# Antibody Fv variants against TFB5

The target is general transcription and DNA repair factor IIH subunit TFB5 from Gibberella zeae.

Target sequence: MPRAIRGVLIECDPSIKSIIVSIDSANHDYIIEDLDDERVVVKENMVSMLKAKLEDRLKENLPPEEESGSE

Starting Fv: VH: EVQLVQSGAEVKKPGASVKVSCKASGYTFTVYQMHWVRQAPGQGLEWIGGILIVLDVTIYRRKFQGRVTMTADTSTSTVYMELSSLRSEDTAVYYCARGIYSEIDYWGQGTLVTVSS VL: DVQVTQSPSSLSASVGDRVTITCRSSQSLLSSSGKNYLSWYLHKPGKAPQLLIYEASKRASGVPDRFSGSGSGTDFTLTISSLQPEDFATYYCMQSLGTPFTFGQGTKVEIK

In silico complex, binder last:
């Protein structure tokens, strides 16, 4: 029998939830079930990768800092 | 019963750092977000940031980015907030507060941080 | 960032008065599922803030019936139908549609 994939419930504000859905949209690797604006169930074995992707996406959404190296 | 118990008051000099703890009990720690909110004397409430504990992901208000670090220790059900490069305007009562969905429902008792030379 | 603005900044009232506080958001807080991400808090000096209303109109557990919330989208109202002695406090609205969460500047309700 294939092993069942454990789900982890993530409850968060809609802005964070929409980023998670966006991350998942490329290959659908993360989400087991999208419950509503604030809740999503993700694969337990993908939690570490989801953290990394989410942190990268949050960094991209910050305003750009002034570059000192325009040289 | 849900409780958030914070560490005691701190007095710091400008340029120092402070680390405030918030110990949670009475609920499943990892299900909920933890937020930090402060109130400077005579001012309103200001959200500092939060941690999505299940993922160990932090989100900070832009003005605190680079000076604040929030961490969680799931083995002790405790969240920490460290604020560095303290200034006099950082004098405030700092609250931890539990979030579920997009709500903040239970608050700690507050920790007074005083920054004075 | 989403800004929320309260009015008035302060008011004086007597026990038994009806009190109305408004909160306006710089953008809609109404989600596609029909949920408004606006909450109201009560804050007394020396105590932690207390959640009164969530989702614009839902009363938190243990909050008396005299507190009610209304509104949708950008305009929201907290009403205290008959002010009691324990209601003298500062009231805040907060938006939680997205981070950063933002509070109104507060409304101080003082005894006349």
């Amino acid at each position: 029998m294939p092993r069942a994939i454990r789900g982890v419930l993530i409850e968060c504000d809609p802005s964070i939830k929409s980023i998670i859905v966006s991350i998942d949209s490329a290959n659908h690797d993360y989400i087991i079930e999208d419950l509503d604006d604030e809740r999503v169930v993700v694969k337990e074995n993908m939690v570490s990768m989801l953290k990394a992707k989410l942190e990268d996406r949050l960094k991209e959404n910050l305003p750009p800092e002034e570059e000192s190296g325009s040289e | 019963e849900v409780q958030l118990v914070q560490s005691g008051a701190e007095v710091k000099k400008p340029g120092a750092s402070v680390k405030v703890s918030c110990k949670a009990s009475g609920y499943t720690f990892t299900v909920y977000q933890m937020h930090w909110v402060r109130q400077a004397p005579g001012q309103g409430l200001e959200w500092i940031g939060g941690i999505l504990i299940v993922l160990d992901v932090t989100i900070y208000r832009r003005k605190f980015q680079g000076r604040v670090t929030m961490t969680a220790d799931t083995s002790t059900s405790t969240v920490y907030m460290e604020l560095s490069s303290l200034r006099s305007e950082d004098t405030a009562v700092y609250y931890c507060a539990r979030g579920i969905y997009s709500e903040i429902d239970y608050w700690g008792q507050g920790t007074l941080v005083t920054v004075s030379s | 960032d989403v800004q929320v603005t309260q009015s008035p900044s302060s008011l004086s009232a007597s026990v038994g008065d009806r009190v109305t506080i408004t909160c306006r958001s710089s953008q809609s807080l109404l989600s596609s599922s029909g949920k408004n991400y606006l909450s109201w808090y009560l804050h007394k000096p020396g105590k932690a803030p207390q959640l009164l209303i969530y989702e614009a109109s839902k009363r938190a557990s243990g909050v008396p019936d005299r507190f009610s919330g209304s509104g949708s989208g950008t305009d929201f109202t907290l009403t205290i139908s008959s002010l009691q002695p324990e209601d003298f406090a500062t009231y805040y609205c907060m938006q939680s549609l997205g981070t950063p969460f933002t509070f109104g500047q507060g409304t101080k309700v003082e005894i006349k």

All structures and binding outcomes here come from computation rather than measurement.

## H:I100N + L:Y37L

The calculation is indifferent to H:I100N + L:Y37L, so the starting Fv remains the parent sequence, the best so far. (H: and L: mark the antibody's heavy and light chains, target residues have no prefix, and each chain is numbered sequentially.) In CDR-L1, leucine keeps the tyrosine's contact with P14 but loses E38. Either residue at H:100, in CDR-H3, only grazes E11.

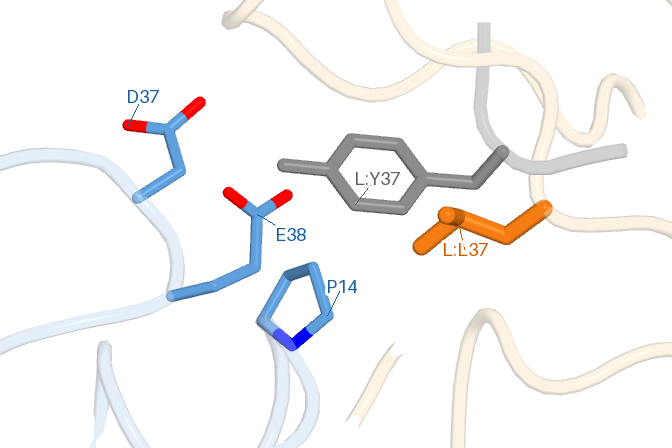
L:Y37L beside P14, D37 and E38, with the old side chain gray, the new one orange and target residues blue. Here and below, any dashes link polar atoms that lie close in one sampled model; the text counts only contacts that most of the models share.

## H:I100S + L:S31T

H:I100S + L:S31T is a slightly better predicted binder and becomes the parent sequence. Threonine retains a hydroxyl and the hydrogen bond to D37, while H:100 stays marginal. Elsewhere, H:Q33 and L:Y37 gain hydrogen bonds to D13 and D37, respectively, and L:K35 loses its salt bridge to E38. Neither replacement can take sole credit.

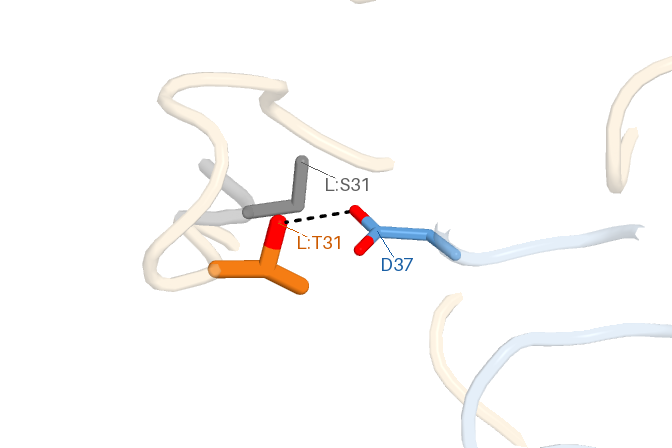
L:S31T beside D37.

## L:Y37L

Alone, L:Y37L leaves predicted binding about level and is not kept. Leucine touches P14 and E38 but cannot make the tyrosine's hydrogen bonds to D37 and E38. Those bonds appear dispensable, perhaps because water can satisfy these acidic loop residues.

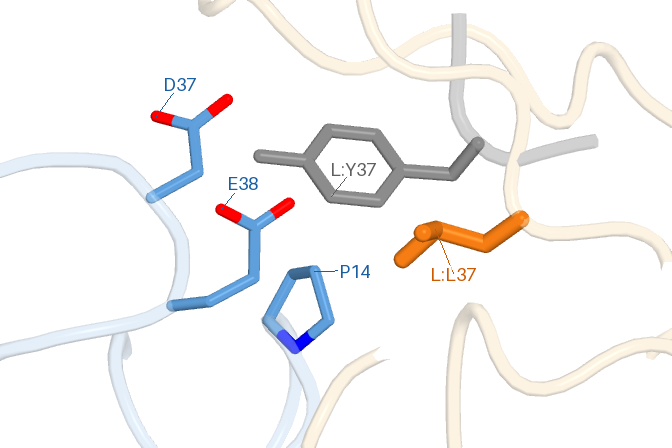
L:Y37L near P14, D37 and E38.

## H:Q33M + H:V54A + L:G98A

The calculation favors H:Q33M + H:V54A + L:G98A, and all three carry forward. In CDR-H1, methionine stays against C12 and trades glutamine's hydrogen bond to D13 for nonpolar contact with helical I16. H:A54 eases away from I10, and L:98 remains peripheral.

Meanwhile, H:V31 gains contact with L9 and a backbone hydrogen bond to E11, which H:Y32 also meets. Closer engagement of this target strand may explain the gain, though no replacement is isolated.

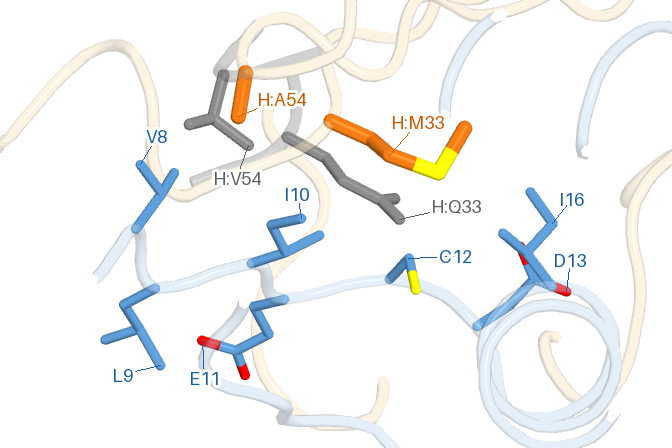
H:Q33M + H:V54A alongside V8 through D13 and I16.

## L:S96N

L:S96N gives a poorer predicted binder and is dropped. Both side chains merely brush D13 and P14 from CDR-L3, so local contacts do not explain the decline. Elsewhere, L:Y37 loses its hydrogen bond to E38, and H:R62 leaves P63.

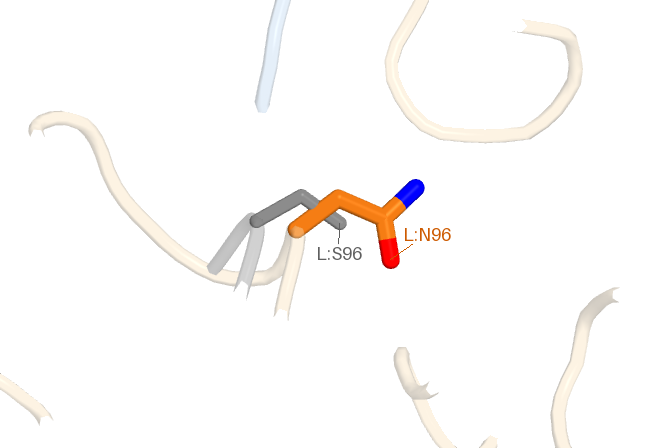
L:S96N, with no target residue close enough to draw.

## H:L52V + H:S100Y + L:T102Y

This candidate is strongly disfavored by the calculation and is set aside. The shortened H:52, in CDR-H2, meets I16 instead of I10, and L:102 still has no stable target contact. Where serine skimmed E11, H:Y100 presses against D13 and P14 and hydrogen-bonds to E38. These contacts belong to a different pose, possibly forced by the added bulk.

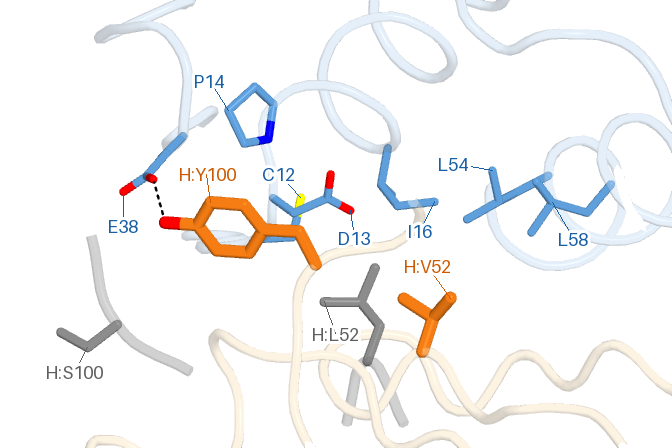
H:L52V + H:S100Y near D13, P14, I16 and E38.

## H:V57L + L:K35H + L:L97I

These replacements yield a far poorer predicted binder, and the parent sequence stands. In that sequence, H:V57 rests against K51 and L54, L:K35 pairs with E38, and L:L97 touches P14 while bonding to the S15 backbone. The candidate cannot be placed reliably on the target, so its contacts are unknown. Altered branching or the loss of lysine's charge could contribute.

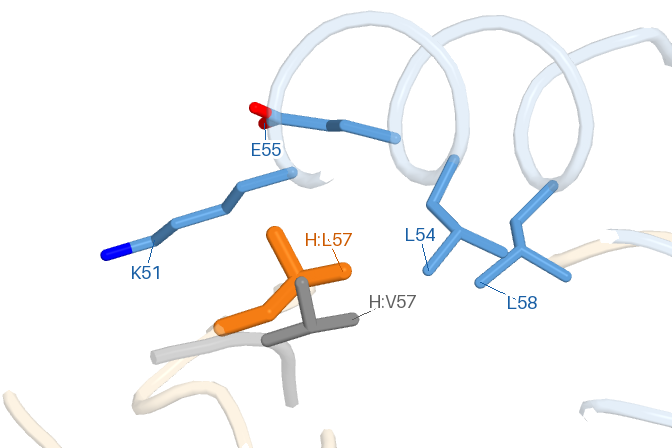
H:V57L with K51, L54, E55 and L58.

## H:T58P

H:T58P makes little difference to the calculation and is not adopted. Threonine at this CDR-H2 position has no lasting target contact, and proline only skims E55 and L58. Neighboring H:V57 gains contact with E55, while H:Y101 loses E38.

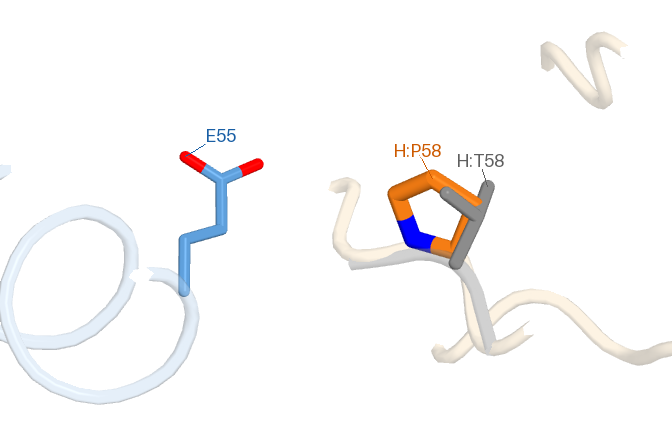
H:T58P near E55.

## H:G99I

With H:G99I the Fv is a better predicted binder, making it the new parent sequence. Neither residue steadily touches the target, so direct contact is no explanation. Isoleucine may stiffen CDR-H3 or fill space within the antibody. Elsewhere, H:V57 reaches E55, and H:R62 loses a hydrogen bond to P63.

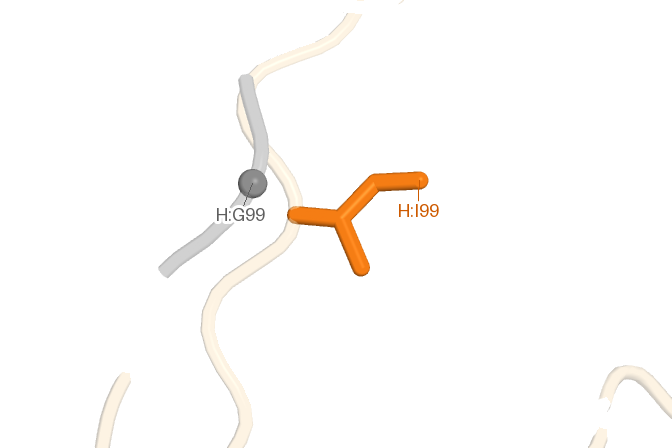
H:G99I, with no target residue within drawing distance.

## L:A98H

The calculation disfavors L:A98H, so alanine stays. Histidine lies against S15, where alanine only brushed D13 and S15, but the L:T31 bond to D37 and the H:V57 contact with E55 disappear. A larger side chain here may nudge the rest of the interface out of position.

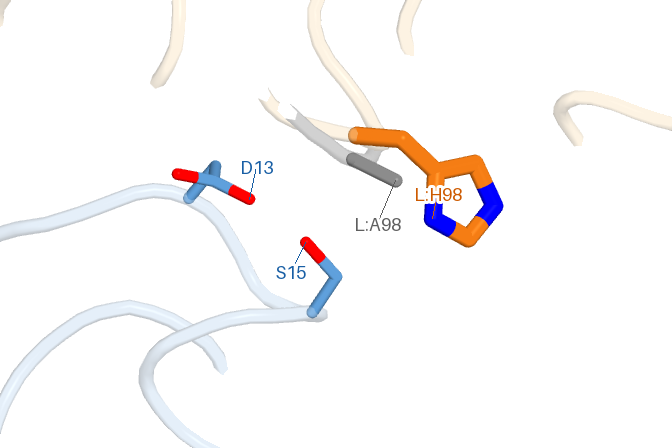
L:A98H beside D13 and S15.

## L:T99L

L:T99L is a poorer predicted binder and is discarded. Leucine keeps contact with D13 and adds I16, while this CDR-L3 residue's backbone hydrogen bond moves from D13 to S15. H:I59 loses I16 and L:T31 loses D37, suggesting that the new contact displaces existing ones.

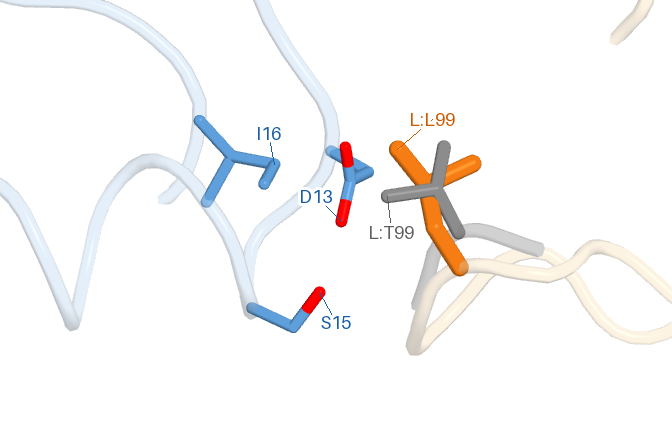
L:T99L near D13, S15 and I16.

## H:T58P with H:I99 present

This time H:T58P is favored by the calculation and joins the parent sequence. Proline only grazes E55, where threonine had no stable contact, but H:Y101 gains C12 and D13. Proline's restricted backbone may shape CDR-H2. The two candidates bearing it differ only by H:G99I, so its benefit appears to depend on that background.

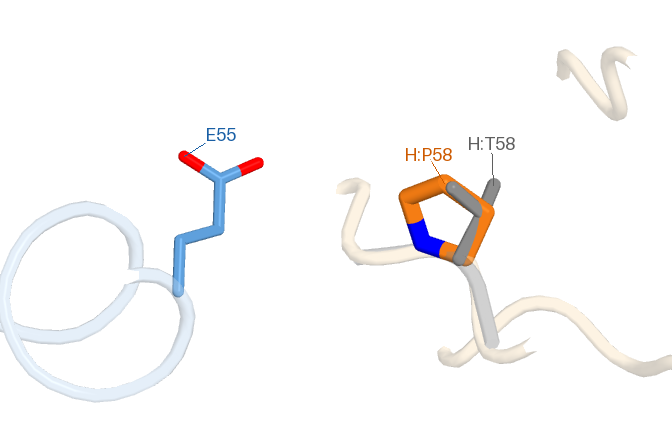
H:T58P beside E55.

## L:T31S

Predicted binding is essentially unchanged by L:T31S, and threonine is retained. Both residues hydrogen-bond to D37, which suggests that threonine's extra methyl group contributes little here.

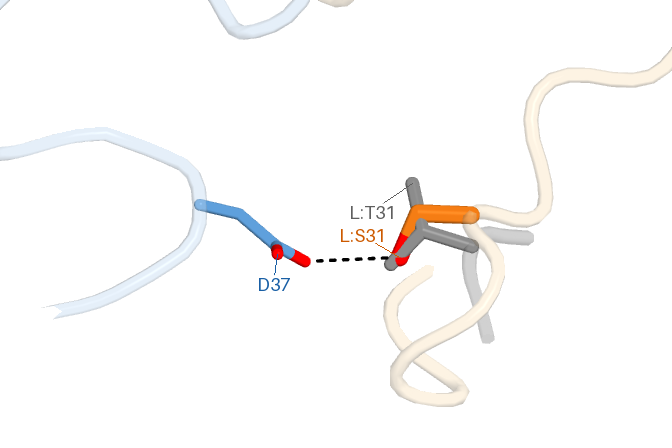
L:T31S next to D37.

## H:A54F + H:L55V + L:T99H

Together these make a poorer predicted binder, and none is kept. H:F54 reaches V8 and V47, and H:V55 retains V47 and L50, but both positions lose I10, as does H:L52. L:H99 still hydrogen-bonds to D13 and adds S15 and I16 as partners. Uncovering the hydrophobic I10 may outweigh these additions.

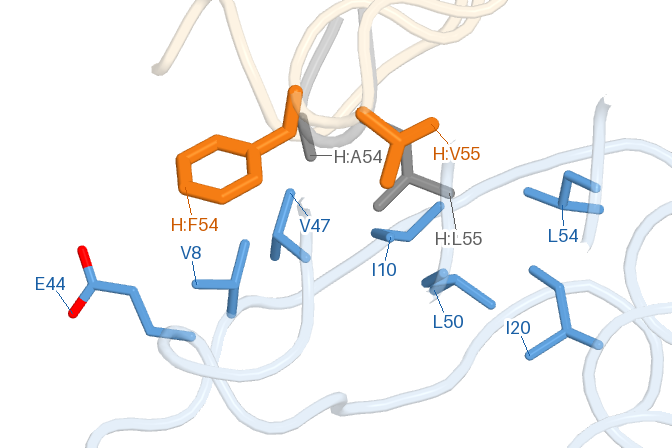
H:A54F + H:L55V among V8, I10, V47 and L50.

## H:D56W + L:A98N

H:D56W + L:A98N is disfavored by the calculation, leaving the parent sequence unchanged. Tryptophan preserves the backbone hydrogen bond to K51 but, being uncharged, forfeits the salt bridge. Asparagine sits closer against S15 than alanine did. The lost charge pair, the extra bulk or both could be responsible.

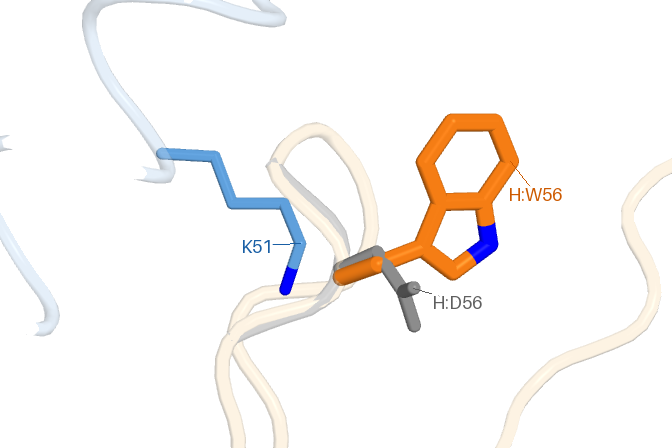
H:D56W beside K51.

## H:L52I

A slightly better predicted binder results from H:L52I, which carries forward. Leucine rests on I10, whereas isoleucine lightly touches I10, I16 and L54. The contacts do not clearly explain the small gain, though isoleucine's branching may suit this hydrophobic patch.

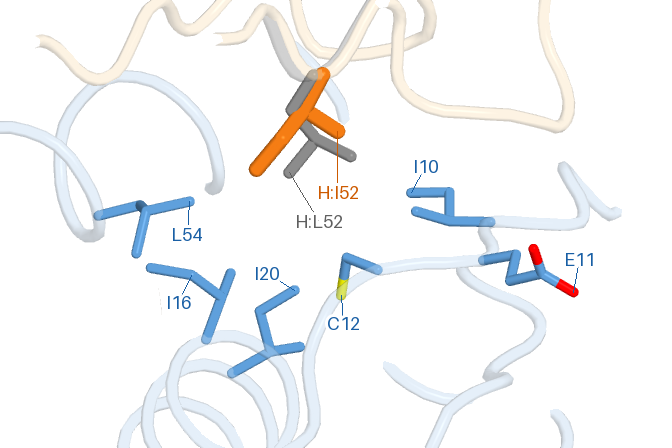
H:L52I near I10, I16 and L54.

## H:V31L + H:L55M + L:A98R

The calculation disfavors this combination, and it is dropped. Methionine extends the H:55 contacts from I10, V47 and L50 to K51 and L54, while L:R98 stays peripheral. H:L31 keeps L9 but loses the backbone bond to E11, and H:Y32 and H:A54 lose E11 and I10, respectively. A looser fit along the strand is a plausible cause.

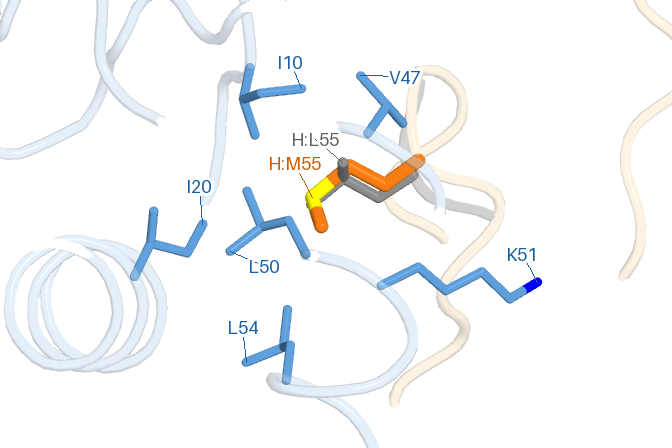
H:L55M among I10, V47, L50, K51 and L54.

## H:I52L + H:E103S

H:I52L + H:E103S is a poorer predicted binder and is not retained. Leucine returns to I10, and H:103 lacks stable target contact either way. Nearby H:Y101 no longer lies against E11, C12 and D13, although it gains a backbone bond to E11. Undoing H:L52I probably costs a little, and H:E103 may help position CDR-H3.

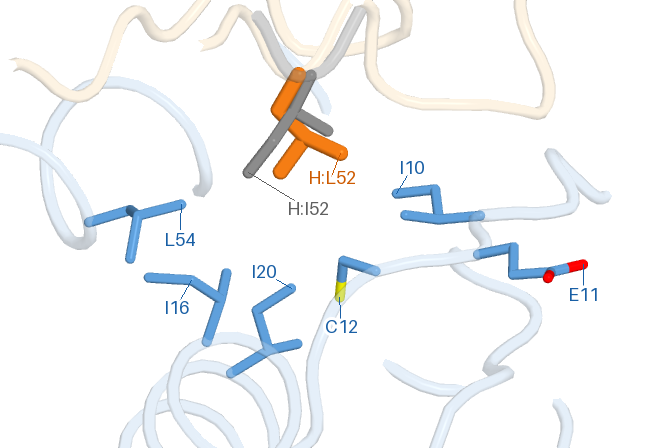
H:I52L near I10, I16 and L54.

## The final sequence and what TFB5 wants

The best candidate overall is H:Q33M + H:L52I + H:V54A + H:T58P + H:G99I + H:I100S + L:S31T + L:G98A. It is a far better predicted binder than the start, with a confidently modelled interface.

Final Fv: VH: EVQLVQSGAEVKKPGASVKVSCKASGYTFTVYMMHWVRQAPGQGLEWIGGIIIALDVPIYRRKFQGRVTMTADTSTSTVYMELSSLRSEDTAVYYCARISYSEIDYWGQGTLVTVSS VL: DVQVTQSPSSLSASVGDRVTITCRSSQSLLTSSGKNYLSWYLHKPGKAPQLLIYEASKRASGVPDRFSGSGSGTDFTLTISSLQPEDFATYYCMQSLATPFTFGQGTKVEIK

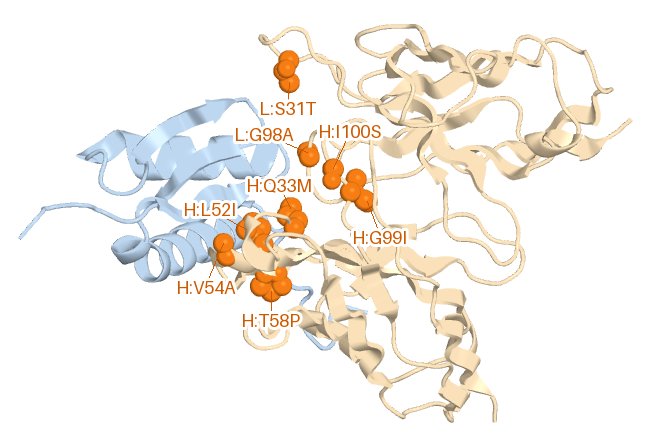
The whole final complex, with the target pale blue, the binder pale orange and side chains that differ from the start as orange spheres.

The predictions favor modest nonpolar side chains at H:52, H:54, H:55, H:57 and H:59 over the surface formed by I10, I16, V47, L50 and L54. Beside them, H:V31 bonds to the E11 backbone, H:M33 meets C12, and aromatic H:Y101 spans E11 through P14. L:L97, L:T99 and L:F101 cover D13 through S15.

The favored candidates also match the target's charges, with acidic H:D56 at K51, basic L:K35 at E38, and hydroxyls at L:31 and L:33 for D37. H:I99 and, in its presence, H:P58 improve predicted binding with little direct contact.

The calculation disfavors asparagine at L:96, bulk beyond alanine at L:98 or threonine at L:99, and combinations that put tyrosine at H:100, remove the charged partners or pull the heavy chain off the strand. Extra contacts at one position seldom help the prediction when they cost established ones elsewhere.